The target is a GIY-YIG nuclease family protein from Gemmatimonadota, or possibly one domain of it: MNKRELVRAYKESARPMGIFRVHNTANGRSLVGRSVDLPSILNRMRTQLKFGGHPNRELQREWNALGPDVFAFEVLDTLTPPDDSPGYDPADDLRTLEAMWMERLEPFDERGYHKRPASP

The starting binder is a nanobody (VHH): QVQLVESVGGLVQPGDSLRLSCAASGPNFNSYALAWFRQVPGKEREFVSHIFSDGDANYADSVEGRFTISRDSAKRTVYLQMNTLAPEDTAAYYCAAIYFSGEFSPSDNPEISWGQGTLVTVSS

Modelled complex:
């Protein structure tokens, strides 16, 4: 199967949801997020960074300065809908899963691209 | 494989507005970043704008505030509204669908499906 056939088959496959990371392997900094469509959000992040439109300005700045080869686009975790749940809304479960990864990675300041949240 | 067909461009006066549309066909329309690029003969094709399935959009500095990208998922169409056109906006405009490979590869070479291009001329 040639590259075009492989890309088409991938684009037609199931769309897992979960938690992703953009990881600057040169300095260890991370941007973490959640998505109901992980292939789409990772494509979005790469498109934004490639063409200079990423909303996280510090990430975009470091991308421009260091080049794309030091960055990794990763799926950290996936969320599988419960069986027999036709009205399932993943939003709360994704927020909970994202919070667990934010706590684990603490991607703030020198560790990442997120702003530290205001104190509860 | 996505295929893209742009509307007919045009000849306009400085300060005029023009709207381009681009019909997309093919599977997984919502998985792509949809974009507009433009090219002046003899120069490299330059990014104008992109939009994602949720409507989030970004623009090159040279067009921000004057151009608006939008999409209609039901019609599988992306639009570029170009306001306050100036002679430097004269170019062939290309609709594009942008996709980085699906194994989350670190490759920085996206697969891009291009439209045929349409000429917009802003007279001086």
């Amino acid at each position: 199967m040639n590259k075009r056939e492989l890309v088409r088959a991938y684009k037609e496959s199931a769309r897992p949801m979960g938690i992703f990371r953009v990881h600057n392997t040169a300095n260890g900094r991370s941007l973490v997020g959640r998505s109901v469509d992980l292939p789409s959000i990772l494509n979005r992040m790469r498109t934004q960074l490639k063409f200079g439109g990423h909303p996280n300005r510090e990430l975009q700045r470091e991308w421009n300065a260091l080049g794309p080869d030091v960055f990794a686009f990763e799926v950290l975790d996936t969320l599988t809908p419960p069986d027999d749940s036709p009205g399932y809304d993943p939003a709360d479960d994704l927020r909970t899963l994202e919070a667990m990864w934010m706590e684990r990675l603490e991607p703030f300041d020198e560790r990442g691209y997120h702003k530290r949240p205001a104190s509860p | 494989q996505v295929q893209l067909v742009e509307s007919v461009g045009g000849l306009v006066q400085p300060g005029d507005s023009l709207r381009l549309s681009c019909a997309a066909s093919g599977p997984n329309f919502n998985s792509y970043a949809l974009a507009w690029f433009r090219q002046v003969p003899g120069k490299e094709r330059e990014f104008v704008s992109h939009i994602f399935s949720d409507g989030d959009a970004n623009y090159a500095d040279s067009v921000e505030g004057r151009f608006t990208i939008s999409r209609d998922s039901a019609k599988r169409t992306v639009y570029l509204q170009m306001n306050t056109l100036a002679p430097e906006d004269t170019a062939a405009y290309y609709c594009a669908a942008i996709y980085f490979s699906g194994e989350f590869s670190p490759s920085d070479n996206p697969e891009i499906s291009w439209g045929q291009g349409t000429l917009v001329t802003v007279s001086s």

The site on the target is largely helical, spanning much of the stretch from Pro39 to Phe51 along with Arg57. Loops contribute Arg15, Gly52, Gly53 and Pro55, and a strand supplies Phe73. Residues are numbered sequentially along each chain, not by an antibody scheme.

All structures here are models, and every verdict on binding is a prediction drawn from them rather than a measurement. The starting nanobody, which cannot be placed reliably on the target, is the first running best.

## Design 1: D54Y

The D54Y variant shows reduced predicted binding. The replacement exchanges a small acid in CDR2 for a large aromatic ring. Neither version settles into a dependable pose, so contacts cannot explain the difference. The starting sequence is kept.

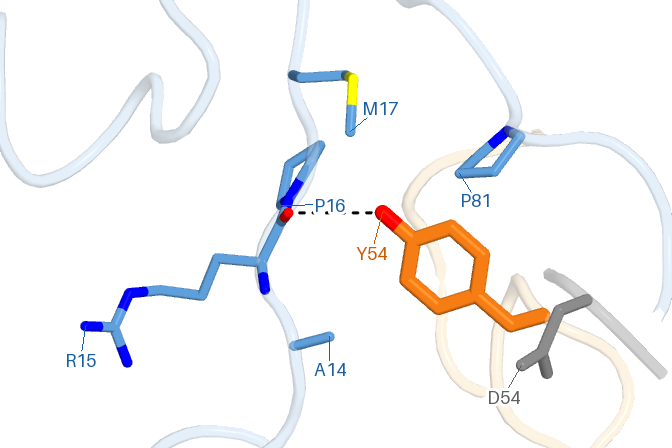
D54Y near target Arg15, Pro16 and Met17, with the old binder laid onto the new pose; in the close-ups, old side chains are gray, new ones orange and target residues blue. Dashes in these pictures mark polar contacts in a single prediction; only those that persist from model to model count as bonds in the text.

## Design 2: D56E

The predicted affinity for D56E is improved, and it becomes the running best. A credible pose now emerges, in which CDR2 Glu56 lies against target Arg44, forms a salt bridge with it and hydrogen-bonds to target Gln48. Glutamate has the charge of aspartate but is one methylene longer, so the benefit probably comes from reach.

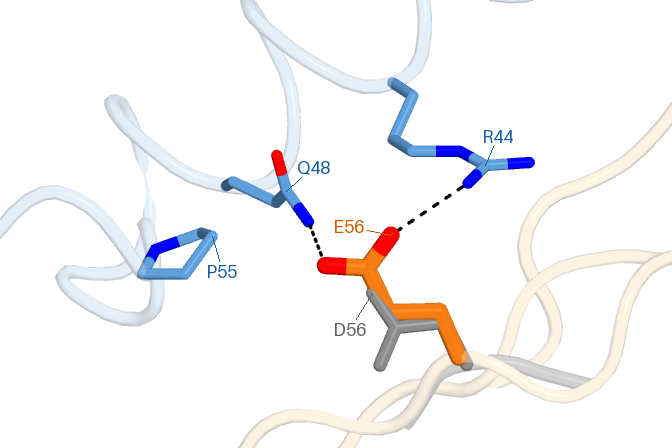
D56E with target Arg44, Gln48 and Pro55.

## Design 3: P106D and E111D

The P106D, E111D form is expected to grip the target far less tightly and is discarded. In the running best, CDR3 Pro106 nestles against target Trp63, Pro68, Phe71 and Phe73, while binder Glu111 makes no lasting contact. The variant has no reliable placement. Putting a charge against that nonpolar patch is the likelier cause, although the replacements are not tested separately.

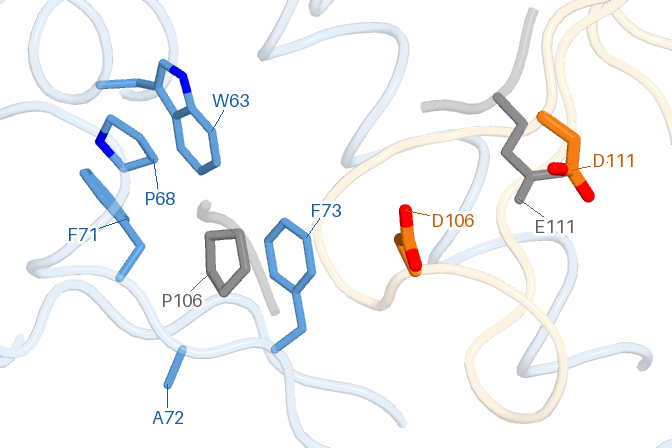
P106D and E111D laid onto the earlier design's pose, with target Trp63, Pro68, Phe71 and Phe73.

## Design 4: E103D and F104W

Against the running best, E103D with F104W likely ties on binding. Both positions lie in CDR3. Asp103 gains a hydrogen bond involving backbone with target Arg46, where Glu103 had no steady partner. Phe104 rested on target Leu42, and the larger Trp104 also reaches Tyr10, Pro39 and Arg46. The added contacts bring no evident advantage, and neither replacement is kept.

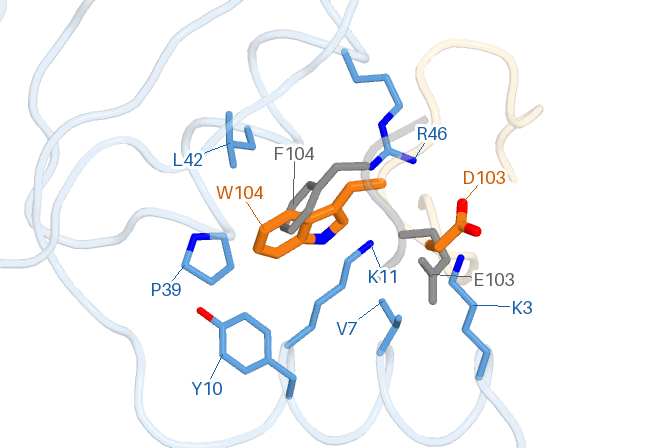
F104W and E103D with target Tyr10, Pro39, Leu42 and Arg46.

## Design 5: E56P and E103G

Together, E56P and E103G destabilize the modeled complex and are not retained. Pro56 only grazes target Arg44 and Gln48, with no charged group to replace the bonds of Glu56. Binder position 103 stays free of steady contacts. The nanobody shifts, bringing its Ser31 to target Arg15 and Asn43 and its Ala33 to Thr47, but drawing its His50 and Asn58 away from Gln48. Loss of the Glu56 carboxylate is a plausible cause, though the glycine may contribute.

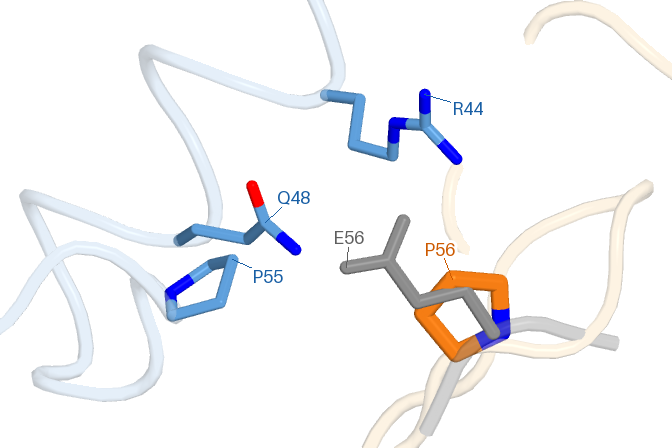
E56P with target Arg44, Gln48 and Pro55.

## Design 6: S101D and D108G

The S101D, D108G variant shows improved predicted binding, and both CDR3 replacements join D56E in the running best. Ser101 brushed target Asn43 and Arg46, whereas Asp101 holds no steady contact. Asp108 only skimmed Arg46, but Gly108 makes a backbone hydrogen bond with it. Binder Phe100 meanwhile leaves target Thr47. Glycine may let the loop bend toward Arg46, and Asp101 may suit the basic surroundings, but the credit cannot be divided.

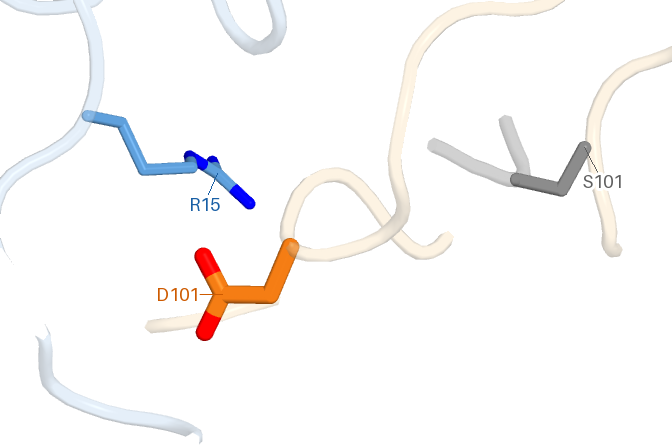
S101D and target Arg15, with the old binder laid onto the new pose.

## Design 7: N58I

The predicted affinity for N58I is severely compromised, so Asn58 stays. This CDR2 residue hydrogen-bonds to target Gln48 and sits against Gly53. With isoleucine in its place, no trustworthy pose is found. A branched, nonpolar side chain may fit poorly beside this polar edge of the site.

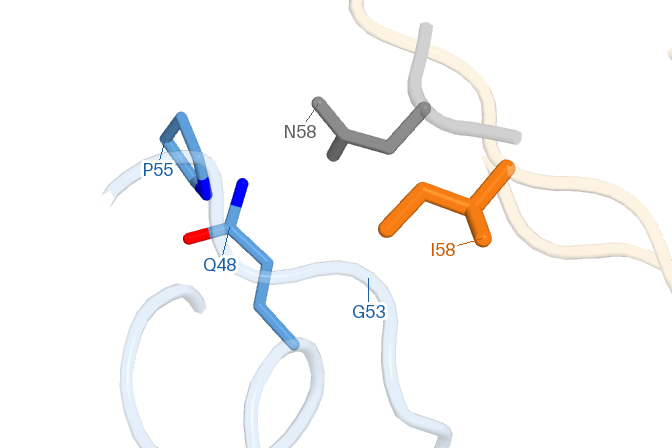
N58I with target Gln48, Gly53 and Pro55.

## Design 8: P110Y

The P110Y form is predicted to grip the target about as tightly as the running best. CDR3 Pro110 leaned on target Lys50, while Tyr110 lies against Asn43 and hydrogen-bonds to it. Elsewhere, binder Ile98 parts from target Thr47, and binder Gly108 loses its bond to Arg46. Gains and losses appear to cancel, and proline is kept.

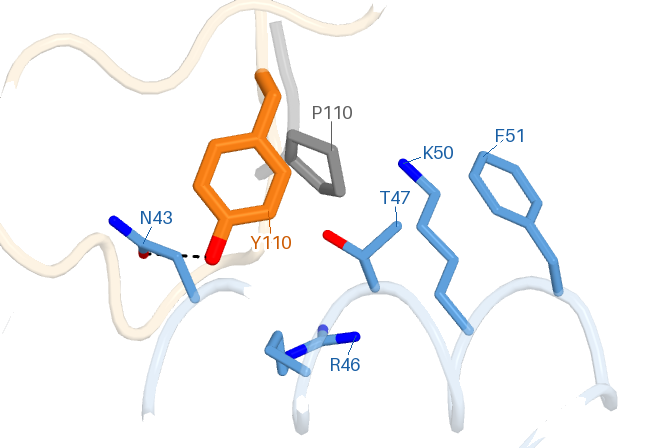
P110Y with target Asn43, Arg46, Thr47 and Lys50.

## Design 9: G102D and S105G

Against the running best, G102D with S105G likely loses on binding, and the pair is dropped. In CDR3, Gly102 lightly touched target Arg15 and Pro39, and Ser105 made a backbone hydrogen bond with Arg46. Neither new residue keeps a steady contact. As the pose moves, binder Phe100 regains target Thr47, but binder Asn58, Phe104 and Gly108 let go of target Gly53, Pro39 and Arg46, respectively. Either replacement could have disturbed the loop's shape.

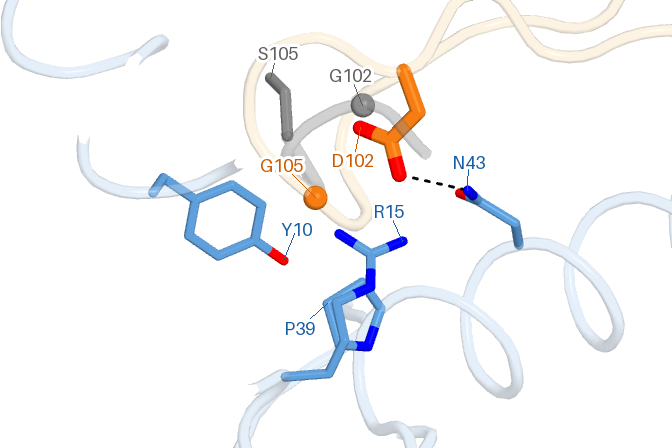
G102D and S105G with target Tyr10, Arg15, Pro39 and Asn43.

## Design 10: G102N

G102N leaves the predicted stability of the complex essentially unchanged and is not adopted. Like the glycine, Asn102 only brushes target Arg15 and Pro39, now along with Tyr10, and binder Phe100 again meets target Thr47. Position 102 can evidently hold a side chain, which suggests that the previous design suffered from the aspartate's charge, from S105G or from both.

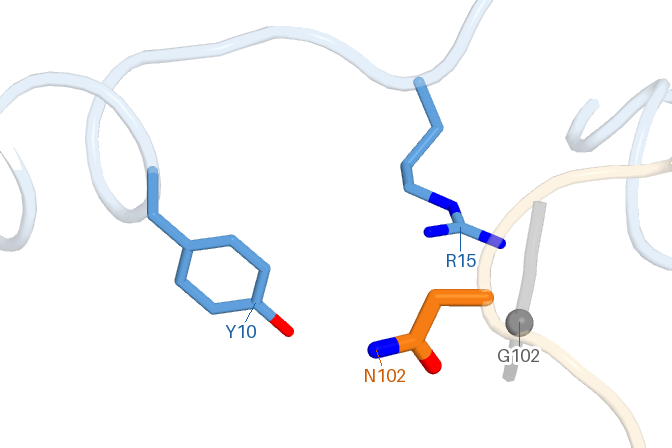
G102N with target Tyr10 and Arg15.

## Design 11: E56I

The E56I variant shows sharply reduced predicted binding, and Glu56 is retained. The glutamate paired with target Arg44 and hydrogen-bonded to Gln48, whereas isoleucine makes only glancing contact with Arg44. Read alongside the aspartate and proline versions, this single replacement suggests that position 56 needs both negative charge and enough length to deliver it.

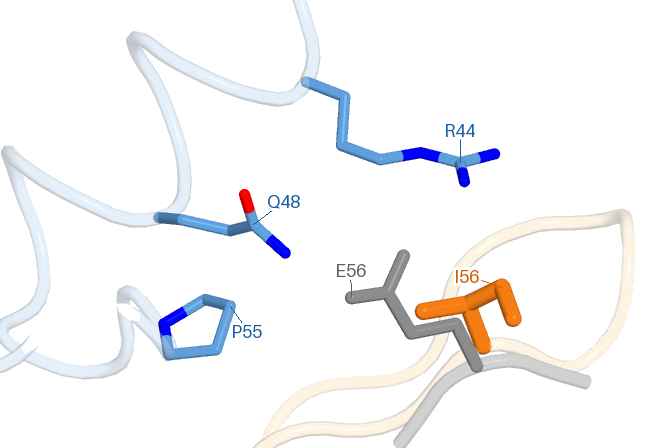
E56I with target Arg44, Gln48 and Pro55.

## Design 12: F52D and E103D

The predicted affinity for F52D with E103D is heavily compromised, and neither is kept. The CDR2 ring of Phe52 lay across target Arg44 and Gln48, and Asp52 substitutes a salt bridge to Arg44. Binder position 103 trades faint contact with target Pro39 and Asn43 for a backbone hydrogen bond with Arg46.

The pose shifts. Binder Asp101 gains a salt bridge to target Arg46 and binder His50 moves from Gln48 to Arg44, but binder Asp54 loses its bridge to Arg44 and framework Phe47 leaves target Phe51. Since E103D was tolerated in design 4, albeit in another context, suspicion falls on F52D. An additional acid seems a poor exchange for the ring's broad contact.

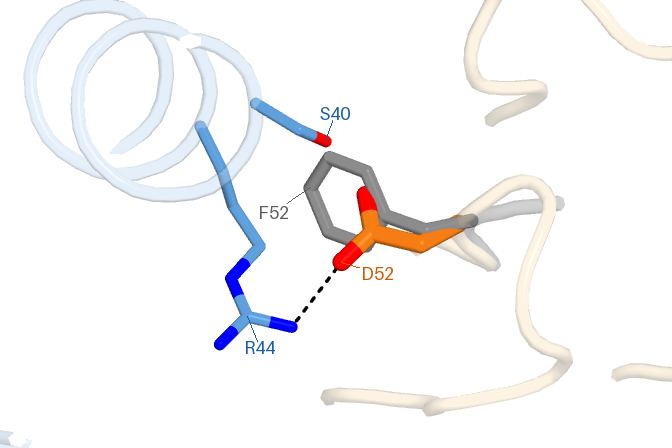
F52D with target Ser40 and Arg44, the old binder laid onto the new pose.

## Design 13: D54Q

The D54Q form is expected to grip the target much less tightly and is set aside. In the running best, CDR2 Asp54 forms a salt bridge with target Arg44. Glutamine is polar but neutral, and the variant has no well-defined pose. Tyrosine also fared worse here, so the negative charge is probably what matters.

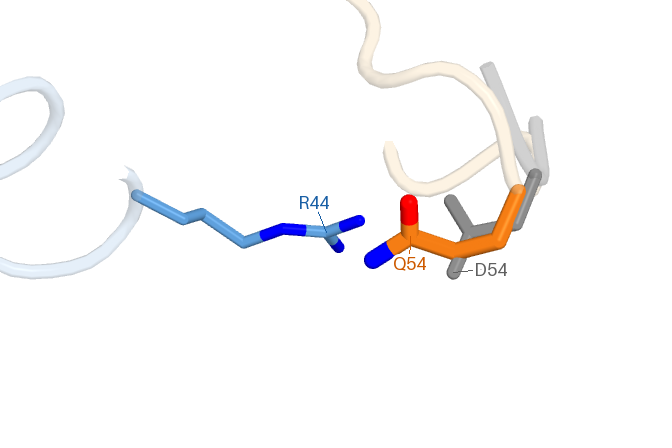
D54Q laid onto the earlier design's pose, with target Arg44.

## Design 14: D101W

Against the running best, D101W likely loses on binding by a wide margin, so Asp101 remains. The aspartate has no steady partner, whereas the tryptophan reaches target Val7, near the N terminus. The nanobody shifts, and its Phe100 comes away from target Asn43. The new nonpolar contact may be made at the expense of the fit along the main helix.

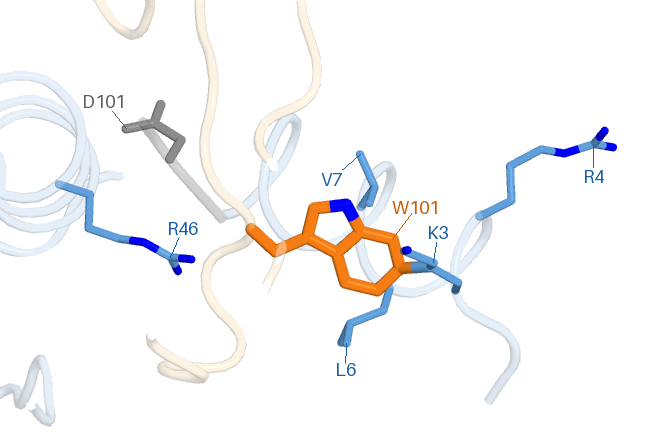
D101W with target Lys3, Arg4, Val7 and Arg46, the old binder laid onto the new pose.

## Design 15: D101M

D101M strongly destabilizes the modeled complex and is not carried forward. Met101 reaches target Val7 and Tyr10, and the pose moves again. Binder Asn58 loses its bond to target Gln48, framework Asp61 its salt bridge to Arg57, and binder Gly108 its bond to Arg46. With both large nonpolar residues displacing the binder, position 101 appears to suit a small polar side chain, even one without a fixed partner.

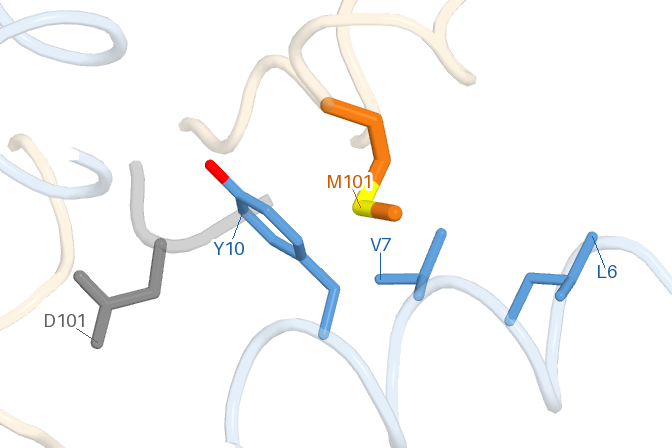
D101M with target Leu6, Val7 and Tyr10, the old binder laid onto the new pose.

## Design 16: I98L

The I98L variant shows improved predicted binding and becomes the running best. CDR3 Ile98 touched target Thr47 and Phe51, and leucine keeps both while adding Lys50. Binder Ala33, Ala35 and His50 now close around Phe51 as well. Leucine branches one carbon farther from the backbone, which may let the target's ring seat more fully. This apparently outweighs the loss of the bonds from binder Glu56 and Asn58 to target Gln48, and of Asn58's contact with Gly53.

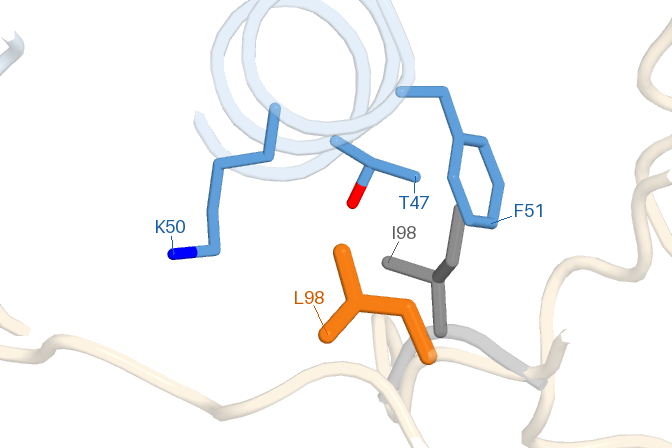
I98L with target Thr47, Lys50 and Phe51, the old binder laid onto the new pose.

## Design 17: P110S

The predicted affinity for P110S is about the same, and proline stays. Either residue makes a backbone hydrogen bond with target Lys50. Elsewhere in CDR3, Glu103 gains bonds to target Arg15 and Asn43, while binder Gly102, Gly108 and Asn109 lose theirs to Asn43, Arg46 and Lys50, respectively. Since tyrosine also tied, the side chain at position 110 seems to matter little.

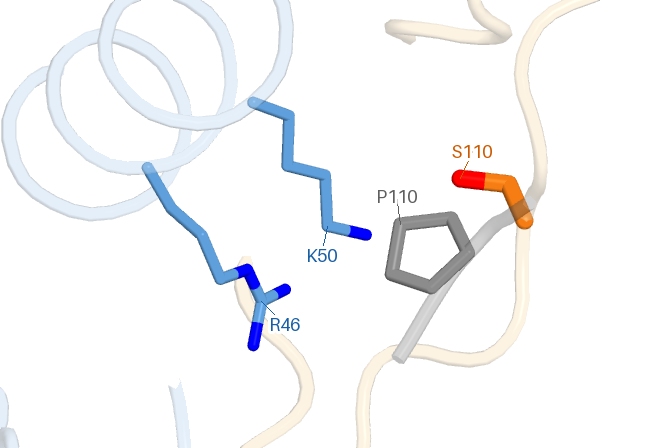
P110S with target Arg46 and Lys50.

## Design 18: I112S

The I112S form is predicted to grip the target far less tightly and is discarded. CDR3 Ile112 presses against target Phe51, and with serine the model no longer places the binder with confidence. A small hydroxyl side chain probably leaves a gap in the nonpolar pocket around that ring.

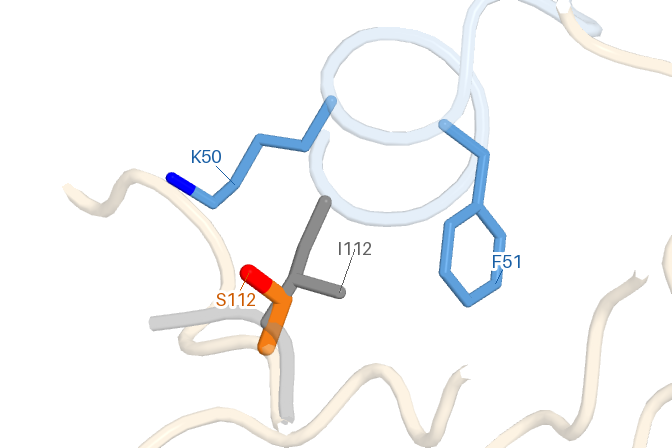
I112S laid onto the earlier design's pose, with target Lys50 and Phe51.

## What the target wants from a binder

The best design overall is design 16, which carries D56E, I98L, S101D and D108G: QVQLVESVGGLVQPGDSLRLSCAASGPNFNSYALAWFRQVPGKEREFVSHIFSDGEANYADSVEGRFTISRDSAKRTVYLQMNTLAPEDTAAYYCAALYFDGEFSPSGNPEISWGQGTLVTVSS

Its predicted binding is far better than that of the start, although the modeled interface is only moderately certain.

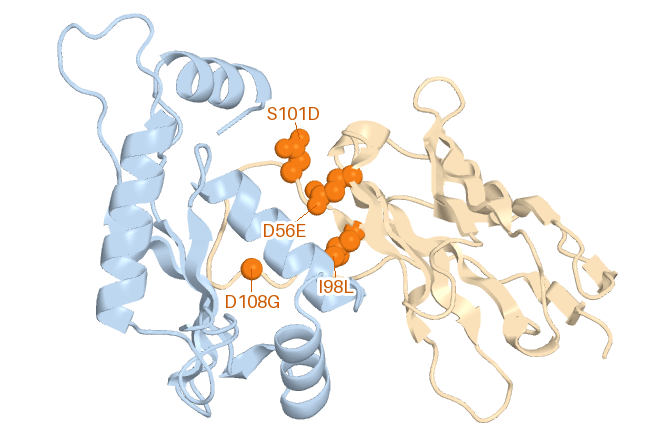
The whole final complex, with the target pale blue, the binder pale orange and the side chains that differ from the start as orange spheres.

The predictions favor a close-fitting nonpolar pocket for target Phe51, lined by binder Ala33, Ala35, Phe37, Phe47, His50, Leu98 and Ile112. Leucine is preferred to isoleucine at 98, and position 112 appears to need hydrophobic bulk. At target Arg44, they favor acids at binder positions 54 and 56, specifically glutamate at 56, with the ring of Phe52 alongside. Framework Asp61 adds a salt bridge to target Arg57.

CDR3 follows the helix through hydrogen bonds, mostly involving backbone, with target Asn43, Arg46 and Lys50, while its Phe104 rests among target Pro39, Leu42 and Phe73. The favored loop has Asp101 together with Gly108 and retains Ser105 and Pro106, though the evidence for these comes largely from paired replacements. Position 110 is permissive, and 102 accepts asparagine.

The models argue against neutral residues at binder positions 54 and 56, isoleucine at 58, large nonpolar side chains at 101, serine at 112 and, less certainly, aspartate at 52 or 106. A new contact is a poor guide on its own, because several designs gain one while losing their hold elsewhere on the site.